The binder covered a surface of the Nitrospirales tRNA-specific adenosine deaminase formed mainly by the N-terminal loop, the helix following it and a neighbouring strand. This surface had a largely hydrophobic centre and a charged rim.

Target sequence: MTAEPSILDRDQIFMHMALGVAKEAYRAGEVPVGAVLVKEGEMIATGYNRREGLQDPTAHAELLAIRAAAEVMGSWRLTETTLYVTLEPCTMCAGAIIQSRIARLVFGTAGAGKSICDFTAETQFNHRVIVQSGILAEDCRHLLQQFFQQLREALPVPS

Starting sequence of the 84-residue, three-helix minibinder: MKKISKELFEFIMKQAELKIKIKFRQLFKEKIIKEEDIKEIYELILEEGLKLLKKDLDSKEFLEELEEIFNELKKKYIKKRLKQ

This is the structural model for those sequences.
């Protein structure tokens, strides 16, 4: 009998890979948020924050990953997929997640605003997303903190 | 250092391969051909996989197989680009 990785082990592996995607954003000078989309245990799409690079206020990691996955699947319906994202989705991306029929959302660190669980409970959507938080939360939070600390230190100092 | 199971190694290798394929598809779509960007992709995915393997006995095998996958995909990407 061969042992399969547990669901927790898979969530940790995919979140680790979302962190790798977030580092692309970091290197590009973007807020380091990364996302991976998985279907049937296989990664099908990724996205990282590209708001500055694309000058697009909606170019969040989640939205870009969703668009890429829809292209790969040939469908706007991303049924039976799991989205891993390093930072709790904002309201815009929460709506996109629901509209795309993603079955499960796994995120790392909490955002500053309204909880995604509160958002999904307040609306009359005909699709329910299973939410798991806290996977690699400290690693995800640390990357964000490192980015914002580096921004503060990069400000010009008058001579 | 403990050796990870064959199933876990194969799972990590498969996801790294898929990530490389996904990234090359993105580069082709965006028409990016800079060598630095291609090298950066490989380095990030390699570092990620080696960290998951915790530098155990399987790390050499991972590096060798990933390098082969990357080089083959790079050749296909460059060949596709030249045909455009």
């Amino acid at each position: 009998m061969t042992a399969e990785p547990s669901i927790l082990d898979r969530d940790q592996i995919f979140m680790h890979m979302a962190l790798g995607v977030a580092k692309e954003a970091y290197r590009a000078g973007e807020v380091p948020v990364g996302a991976v989309l998985v279907k049937e245990g296989e990664m099908i799409a990724t996205g990282y924050n590209r708001r500055e690079g694309l000058q697009d206020p909606t170019a969040h990691a989640e939205l870009l990953a969703i668009r890429a996955a829809a292209e790969v699947m040939g469908s706007w319906r991303l049924t039976e997929t799991t989205l891993y994202v390093t930072l709790e989705p904002c309201t815009m991306c929460a709506g996109a997640i629901i509209q795309s029929r993603i079955a499960r959302l796994v995120f790392g660190t909490a955002g500053a605003g309204k909880s995604i669980c509160d958002f999904t409970a307040e609306t009359q959507f005909n699709h329910r997303v299973i939410v798991q938080s806290g996977i690699l939360a400290e690693d995800c939070r640390h990357l964000l903190q490192q980015f914002f600390q580096q921004l503060r230190e990069a400000l010009p100092v008058p001579s | 250092m403990k050796k990870i199971s064959k199933e876990l190694f194969e799972f990590i290798m498969k996801q790294a391969e898929l990530k490389i394929k996904i990234k090359f598809r993105q580069l082709f779509k965006e028409k990016i051909i800079k060598e630095e960007d291609i090298k950066e992709i490989y380095e990030l995915i390699l570092e990620e996989g080696l960290k998951l393997l915790k530098k155990d006995l399987d790390s050499k095998e991972f590096l060798e197989e990933l390098e082969e996958i990357f080089n083959e995909l790079k050749k296909k990407y460059i060949k596709k680009r030249l045909k455009q």

All structures and effects were obtained by computation, and none was measured experimentally. Each mutant was made from, and compared with, the best design so far, termed the reference. Residues belong to the binder unless assigned to the target.

## Mutant 1: I12T, G49A, E67L

Together, I12T, G49A and E67L amounted to a large downgrade in predicted binding. I12, in helix 1, had only grazed target I13 and M17, while G49 (helix 2) and E67 (helix 3) had no stable contacts. The mutant could not be placed reliably, and these sparse contacts did not explain why.

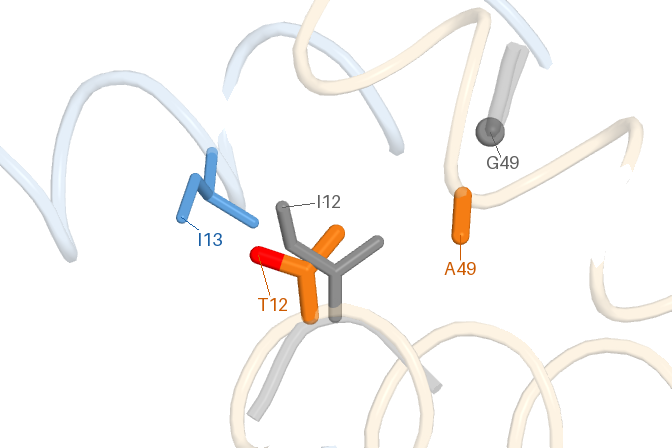
I12T and G49A are shown with target I13, with old side chains in gray, new ones in orange and target residues in blue. In every panel, a dashed line is a polar contact in that particular model; some don't hold up in repeat predictions, and the text doesn't count them.

## Mutant 2: F24V, E30D, L52I

With F24V, E30D and L52I, binding was predicted to be much weaker than in the reference. In helix 1, F24 had made no lasting contact and E30 had paired with target R50; L52, in helix 2, had rested on target I13 and H16. No dependable complex emerged. The shorter aspartate or β-branched isoleucine may have fitted these partners poorly.

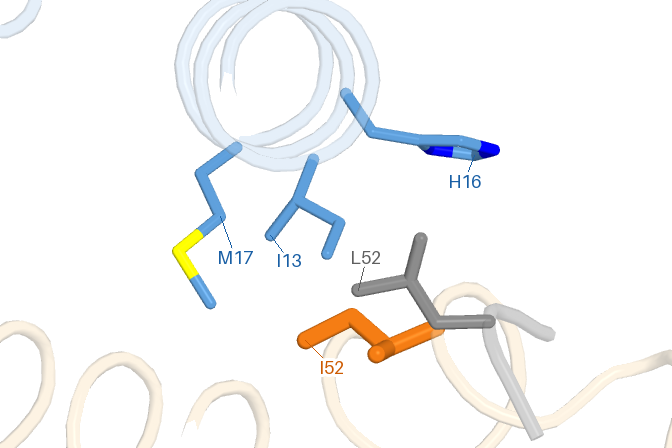
L52I is shown with target I13, H16 and M17.

## Mutant 3: Q15N, K19W

The modelled interaction suffered greatly with Q15N and K19W, both in helix 1. Asparagine kept the hydrogen bonds of Q15 to the backbone of target G41 and M43 and its packing on target F14, but no longer reached target M17. Tryptophan lay against target H16 and M17, giving up the lysine's hydrogen bond to the M17 backbone and its packing on target M43. The binder shifted, suggesting that the pair fitted the original position poorly.

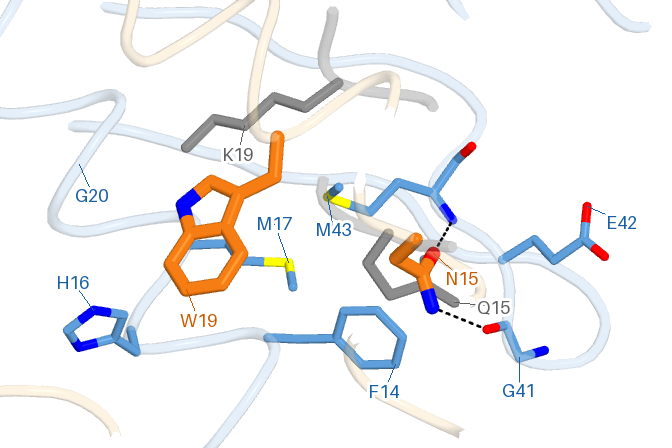
Q15N and K19W are shown with target F14, H16, M17, G41 and M43.

## Mutant 4: E40R, N71A

The substitutions E40R and N71A increased predicted affinity, and the mutant became the reference. E40, in helix 2, had formed a salt bridge with target R27, whereas arginine found no regular partner. Position 71, in helix 3, had no stable contact before or after. I12 now packed against target I13, but Q26 lost its hydrogen bond to the backbone of target T46. The salt bridge was evidently dispensable, although the contacts did not account for the gain.

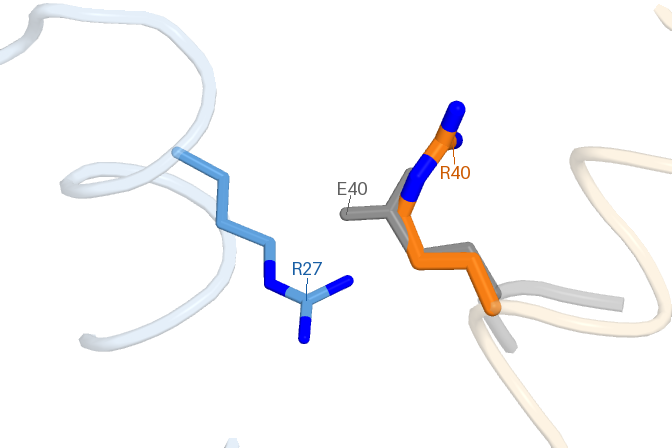
E40R is shown with target R27.

## Mutant 5: L18N, K23S, L63M

L18N, K23S and L63M tightened the binder's computed hold on the target, and all were carried into a new reference. In helix 1, L18 had packed against target E42 and M43, whereas asparagine hydrogen-bonded to E42. Serine gave up the contacts of K23 with target E24 and T46. In helix 3, where leucine had been disengaged, M63 settled against target I13, H16 and M17.

Q15 also gained a hydrogen bond to target E42, and K14 and K60 met target E42 and H16, respectively. A polar partner for the carboxylate and a flexible methionine on the hydrophobic patch were both plausible contributors, but neither was tested alone.

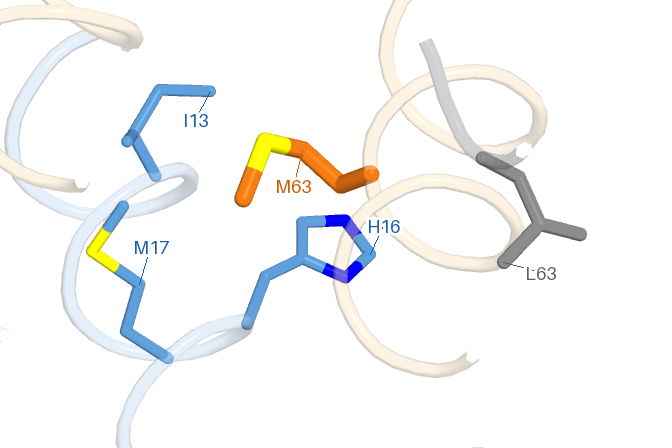
L63M is shown with target I13, H16 and M17, with the old binder laid onto the new pose.

## Mutant 6: Q15M, A16P

With Q15M and A16P, engagement with the target was predicted to fade sharply, and no credible pose was found. Methionine could not reproduce the hydrogen bonds of the Q15 amide to target G41, E42 and M43. A16 had only brushed target M17, but proline lacks a backbone NH and may have distorted helix 1.

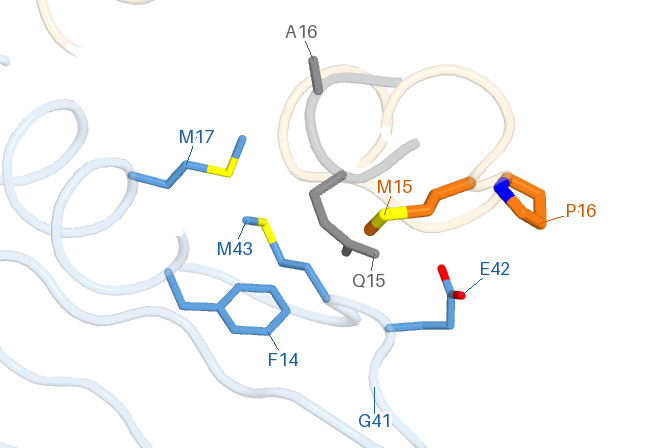
Q15M and A16P are shown with target F14, M17, G41, E42 and M43, with the mutant laid onto the reference pose.

## Mutant 7: L8Q, S59L, K60S

L8Q, S59L and K60S proved roughly neutral for predicted binding and were not retained. In helix 1, glutamine kept the contact of L8 with target P5 but exchanged target I13 for a hydrogen bond to target D9, which lost its salt bridge with K2. In helix 3, L59 added packing on target D9 and I13. S60 hydrogen-bonded to target H16, replacing the lysine's packing there and its salt bridge to target D139. Gains and losses may have cancelled.

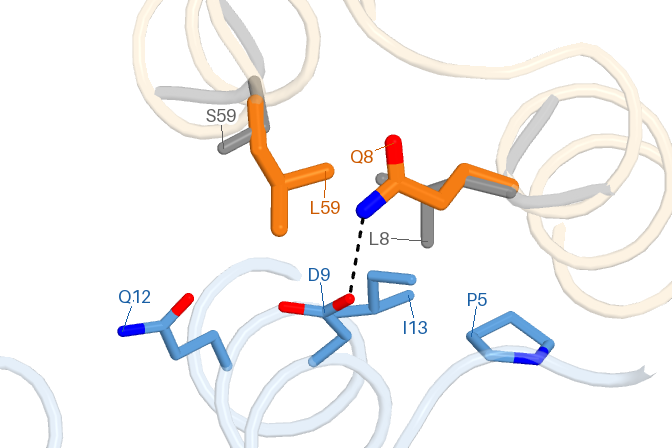
L8Q and S59L are shown with target P5, D9, Q12 and I13.

## Mutant 8: F11L, N18H, M63Q

For F11L, N18H and M63Q, the prediction was greatly weakened binding, with no trustworthy pose. F11, in helix 1, had spanned target P5, R10, I13 and F14, which the smaller leucine would probably cover less fully. Histidine altered the geometry of the hydrogen-bond partner for target E42, and glutamine brought a polar amide to the patch M63 had occupied. Any of these could have contributed.

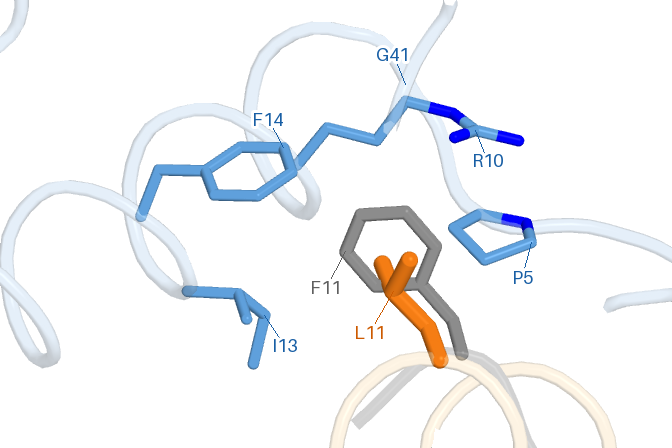
F11L is shown with target P5, R10, I13 and F14.

## Mutant 9: K14N, Q15V, I22D

The computed interaction suffered severely with K14N, Q15V and I22D, all in helix 1, and the binder's position became uncertain. K14 had lain against target E42, and valine lacked the hydrogen-bonding amide of Q15. I22 had covered the target strand from M43 to T46, where partly burying an aspartate would probably be costly.

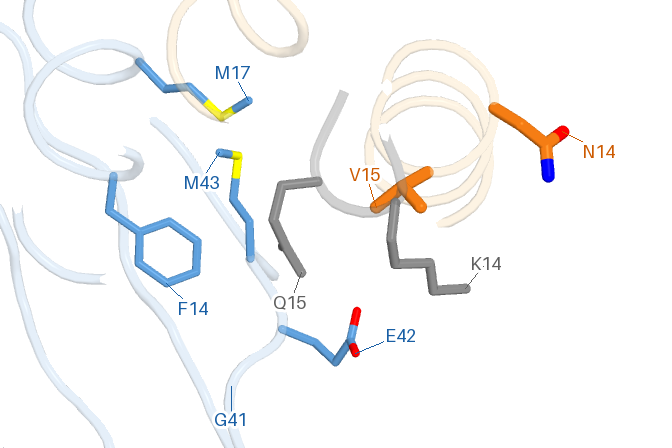
Q15V and K14N are shown with target F14, M17, G41, E42 and M43, with the mutant laid onto the reference pose.

## Mutant 10: E7N, K19R, E64I

The mutant carrying E7N, K19R and E64I roughly matched the reference in predicted affinity and was set aside. Early in helix 1, asparagine replaced packing on target A3 with a hydrogen bond to its backbone. R19 lost the lysine's backbone hydrogen bond but packed against target M17 and M43 and paired with target E24. In helix 3, I64 removed a like charge near target D139 and only skimmed target H16. These favourable-looking exchanges brought no net benefit.

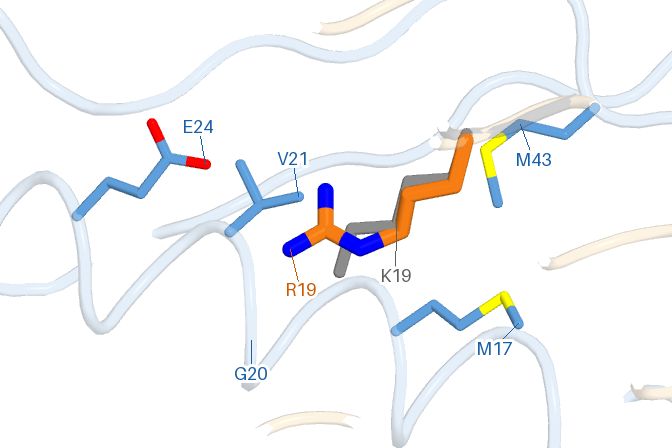
K19R is shown with target M17, E24 and M43.

## Mutant 11: F11S, I12M, K60R

F11S, I12M and K60R left the predicted hold much looser, with no reliable placement. Serine removed the aromatic ring spanning target P5, R10, I13 and F14. The other substitutions were chemically milder, affecting the contacts of I12 with target I13 and of K60 with target H16 and D139. Loss of the ring was the likeliest cause, though it was not isolated.

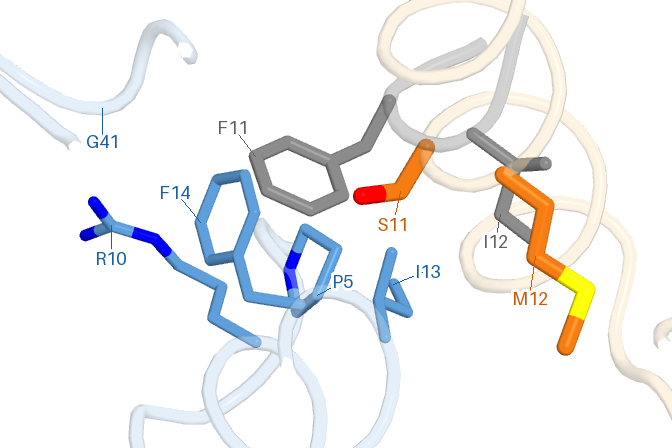
F11S and I12M are shown with target P5, R10, I13 and F14.

## Mutant 12: K29V, K60I, K74R

Modelled engagement fell steeply with K29V, K60I and K74R. Salt bridges were lost from K29 (helix 1) to target E71, and from K60 and K74 (helix 3) to target D139 and E24, respectively, although I60 still touched target H16. The hydrogen bonds of Q15 and N18 to target E42 also disappeared. As mutant 7 had tolerated losing the K60 bridge, the combined losses were the more likely explanation.

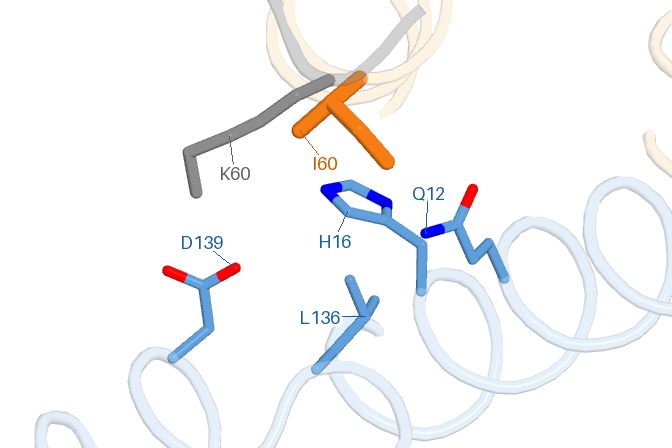
K60I is shown with target Q12, H16, L136 and D139.

## Mutant 13: K19W, G49A

K19W with G49A was a downgrade for predicted binding. Tryptophan packed against target G20, V21 and M43 but gave up the hydrogen bond to the backbone of target M17. Position 49 remained without a stable contact. Q15 lost its bond to target E42, so a disturbance along helix 1 may have outweighed the added packing.

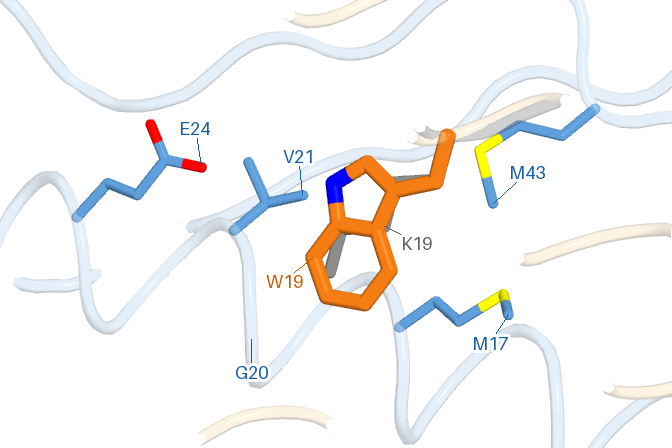
K19W is shown with target M17, G20, V21 and M43.

## Mutant 14: Q15L, K19Y, K60R

Binding was computed to be far weaker with Q15L, K19Y and K60R. L15 packed against target F14, M17 and M43 without the glutamine's hydrogen bonds, and Y19 spread over target M17, V21, M43 and T46. R60 touched target H16 and D139 but formed no salt bridge. N18 turned from target E42 to the backbone of target M43. Extra hydrophobic contact apparently could not replace the original polar network.

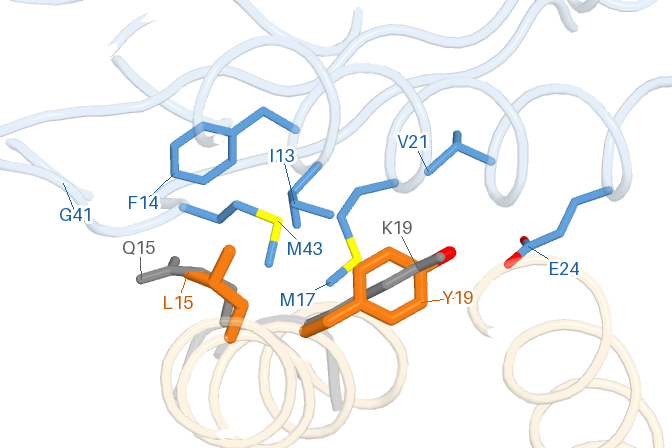
Q15L and K19Y are shown with target F14, M17, V21, G41 and M43.

## Mutant 15: L8Q, E67L

The predicted interaction suffered heavily with L8Q and E67L. Q8 again exchanged target I13 for D9, and K2 lost its salt bridge. E67 had lain against target M17; leucine added target H16, yet Q15 lost contact with target M17 and E42. Since L8Q had been tolerated in mutant 7, either E67L was harmful or the accompanying substitutions there had compensated.

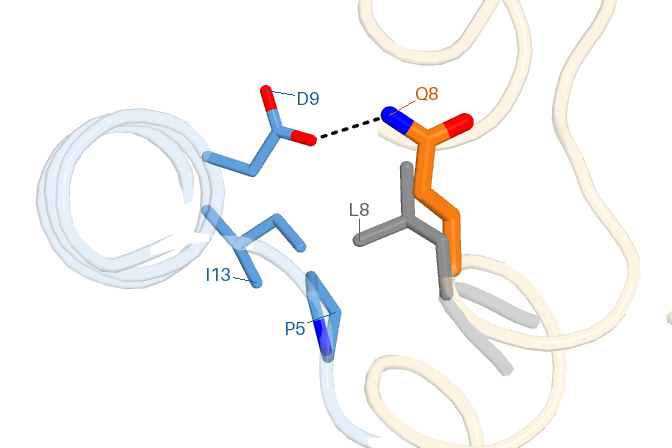
L8Q is shown with target P5, D9 and I13.

## Mutant 16: K19W, K39Q

With K19W and K39Q, predicted affinity stayed about level with the reference, which was kept. W19 replaced the lysine's backbone hydrogen bond with broader packing over target M17, G20, V21 and M43. Position 39 had no stable contact in either form, while E67 gained salt bridges to target K23 and R27. Unlike in mutant 13, Q15 kept its bond to target E42. Tryptophan could therefore be accommodated, apparently depending on the rest of the design.

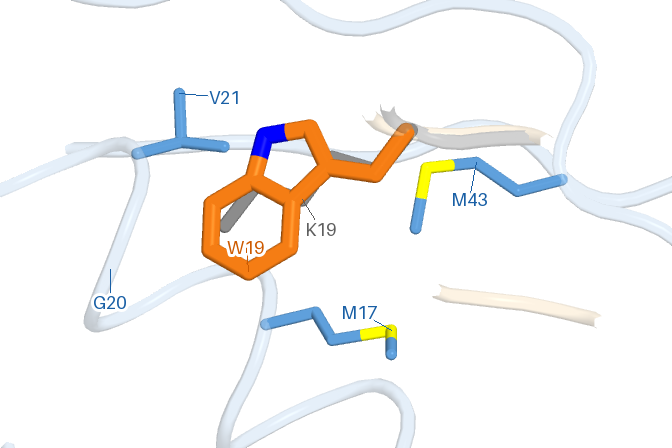
K19W is shown with target M17, G20, V21 and M43.

## Mutant 17: E7H, I22L, A71L

E7H, I22L and A71L loosened the modelled hold considerably. H7 retained packing on target A3, while L22 kept target M43, I44 and A45 but lost T46. Where A71 had scarcely reached target R27, leucine pressed against target K23, E24 and R27. Q15 again lost target E42. Poorer fit on the strand or hydrophobic bulk at the charged rim may have been responsible.

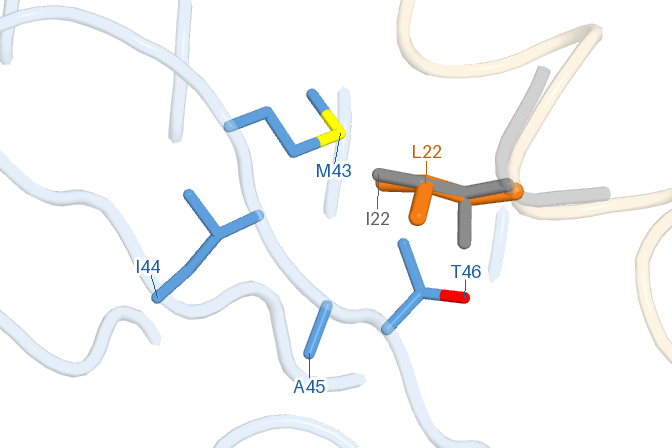
I22L is shown with target M43, I44, A45 and T46.

## The final design and the target's preferences

The best design was mutant 5, carrying L18N, K23S, E40R, L63M and N71A. It was predicted to bind far better than the starting design, through a confidently modelled interface in which helix 3 had replaced helix 2 alongside helix 1.

Final sequence: MKKISKELFEFIMKQAENKIKISFRQLFKEKIIKEEDIKRIYELILEEGLKLLKKDLDSKEFMEELEEIFAELKKKYIKKRLKQ

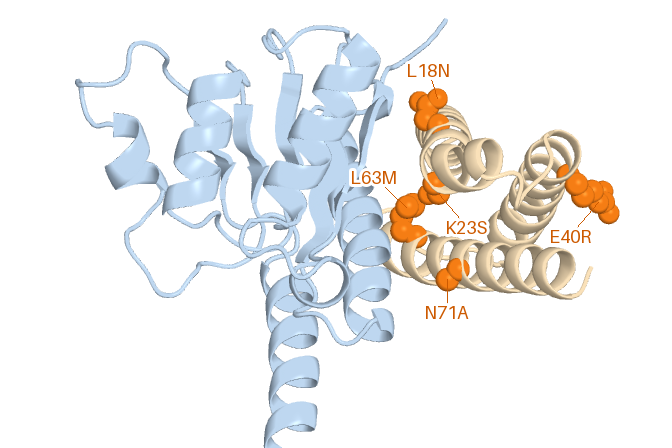
The whole final complex is shown with the target in pale blue, the binder in pale orange and side chains differing from the start as orange spheres.

Although substitutions were never tested singly, the predictions favoured a hydrophobic centre: an aromatic F11 over target P5, R10, I13 and F14, a β-branched I22 along target M43 to T46, and a flexible M63 against target I13, H16 and M17. Beside it, they favoured amide side chains, with Q15 bonding to the backbone of target G41 and M43, and both Q15 and N18 bonding to target E42. Every mutant that replaced Q15 or lost its bond to target E42 was predicted to bind less well.

Positions 7, 8, 19, 60 and 64 tolerated change in some combinations, while lysines at 29, 60 and 74 complemented the target's acidic rim. The predictions argued against shrinking F11, placing a charge at 22 or a proline within helix 1, removing several rim salt bridges at once, and adding hydrophobic bulk at the expense of the hydrogen bonds to the target strand.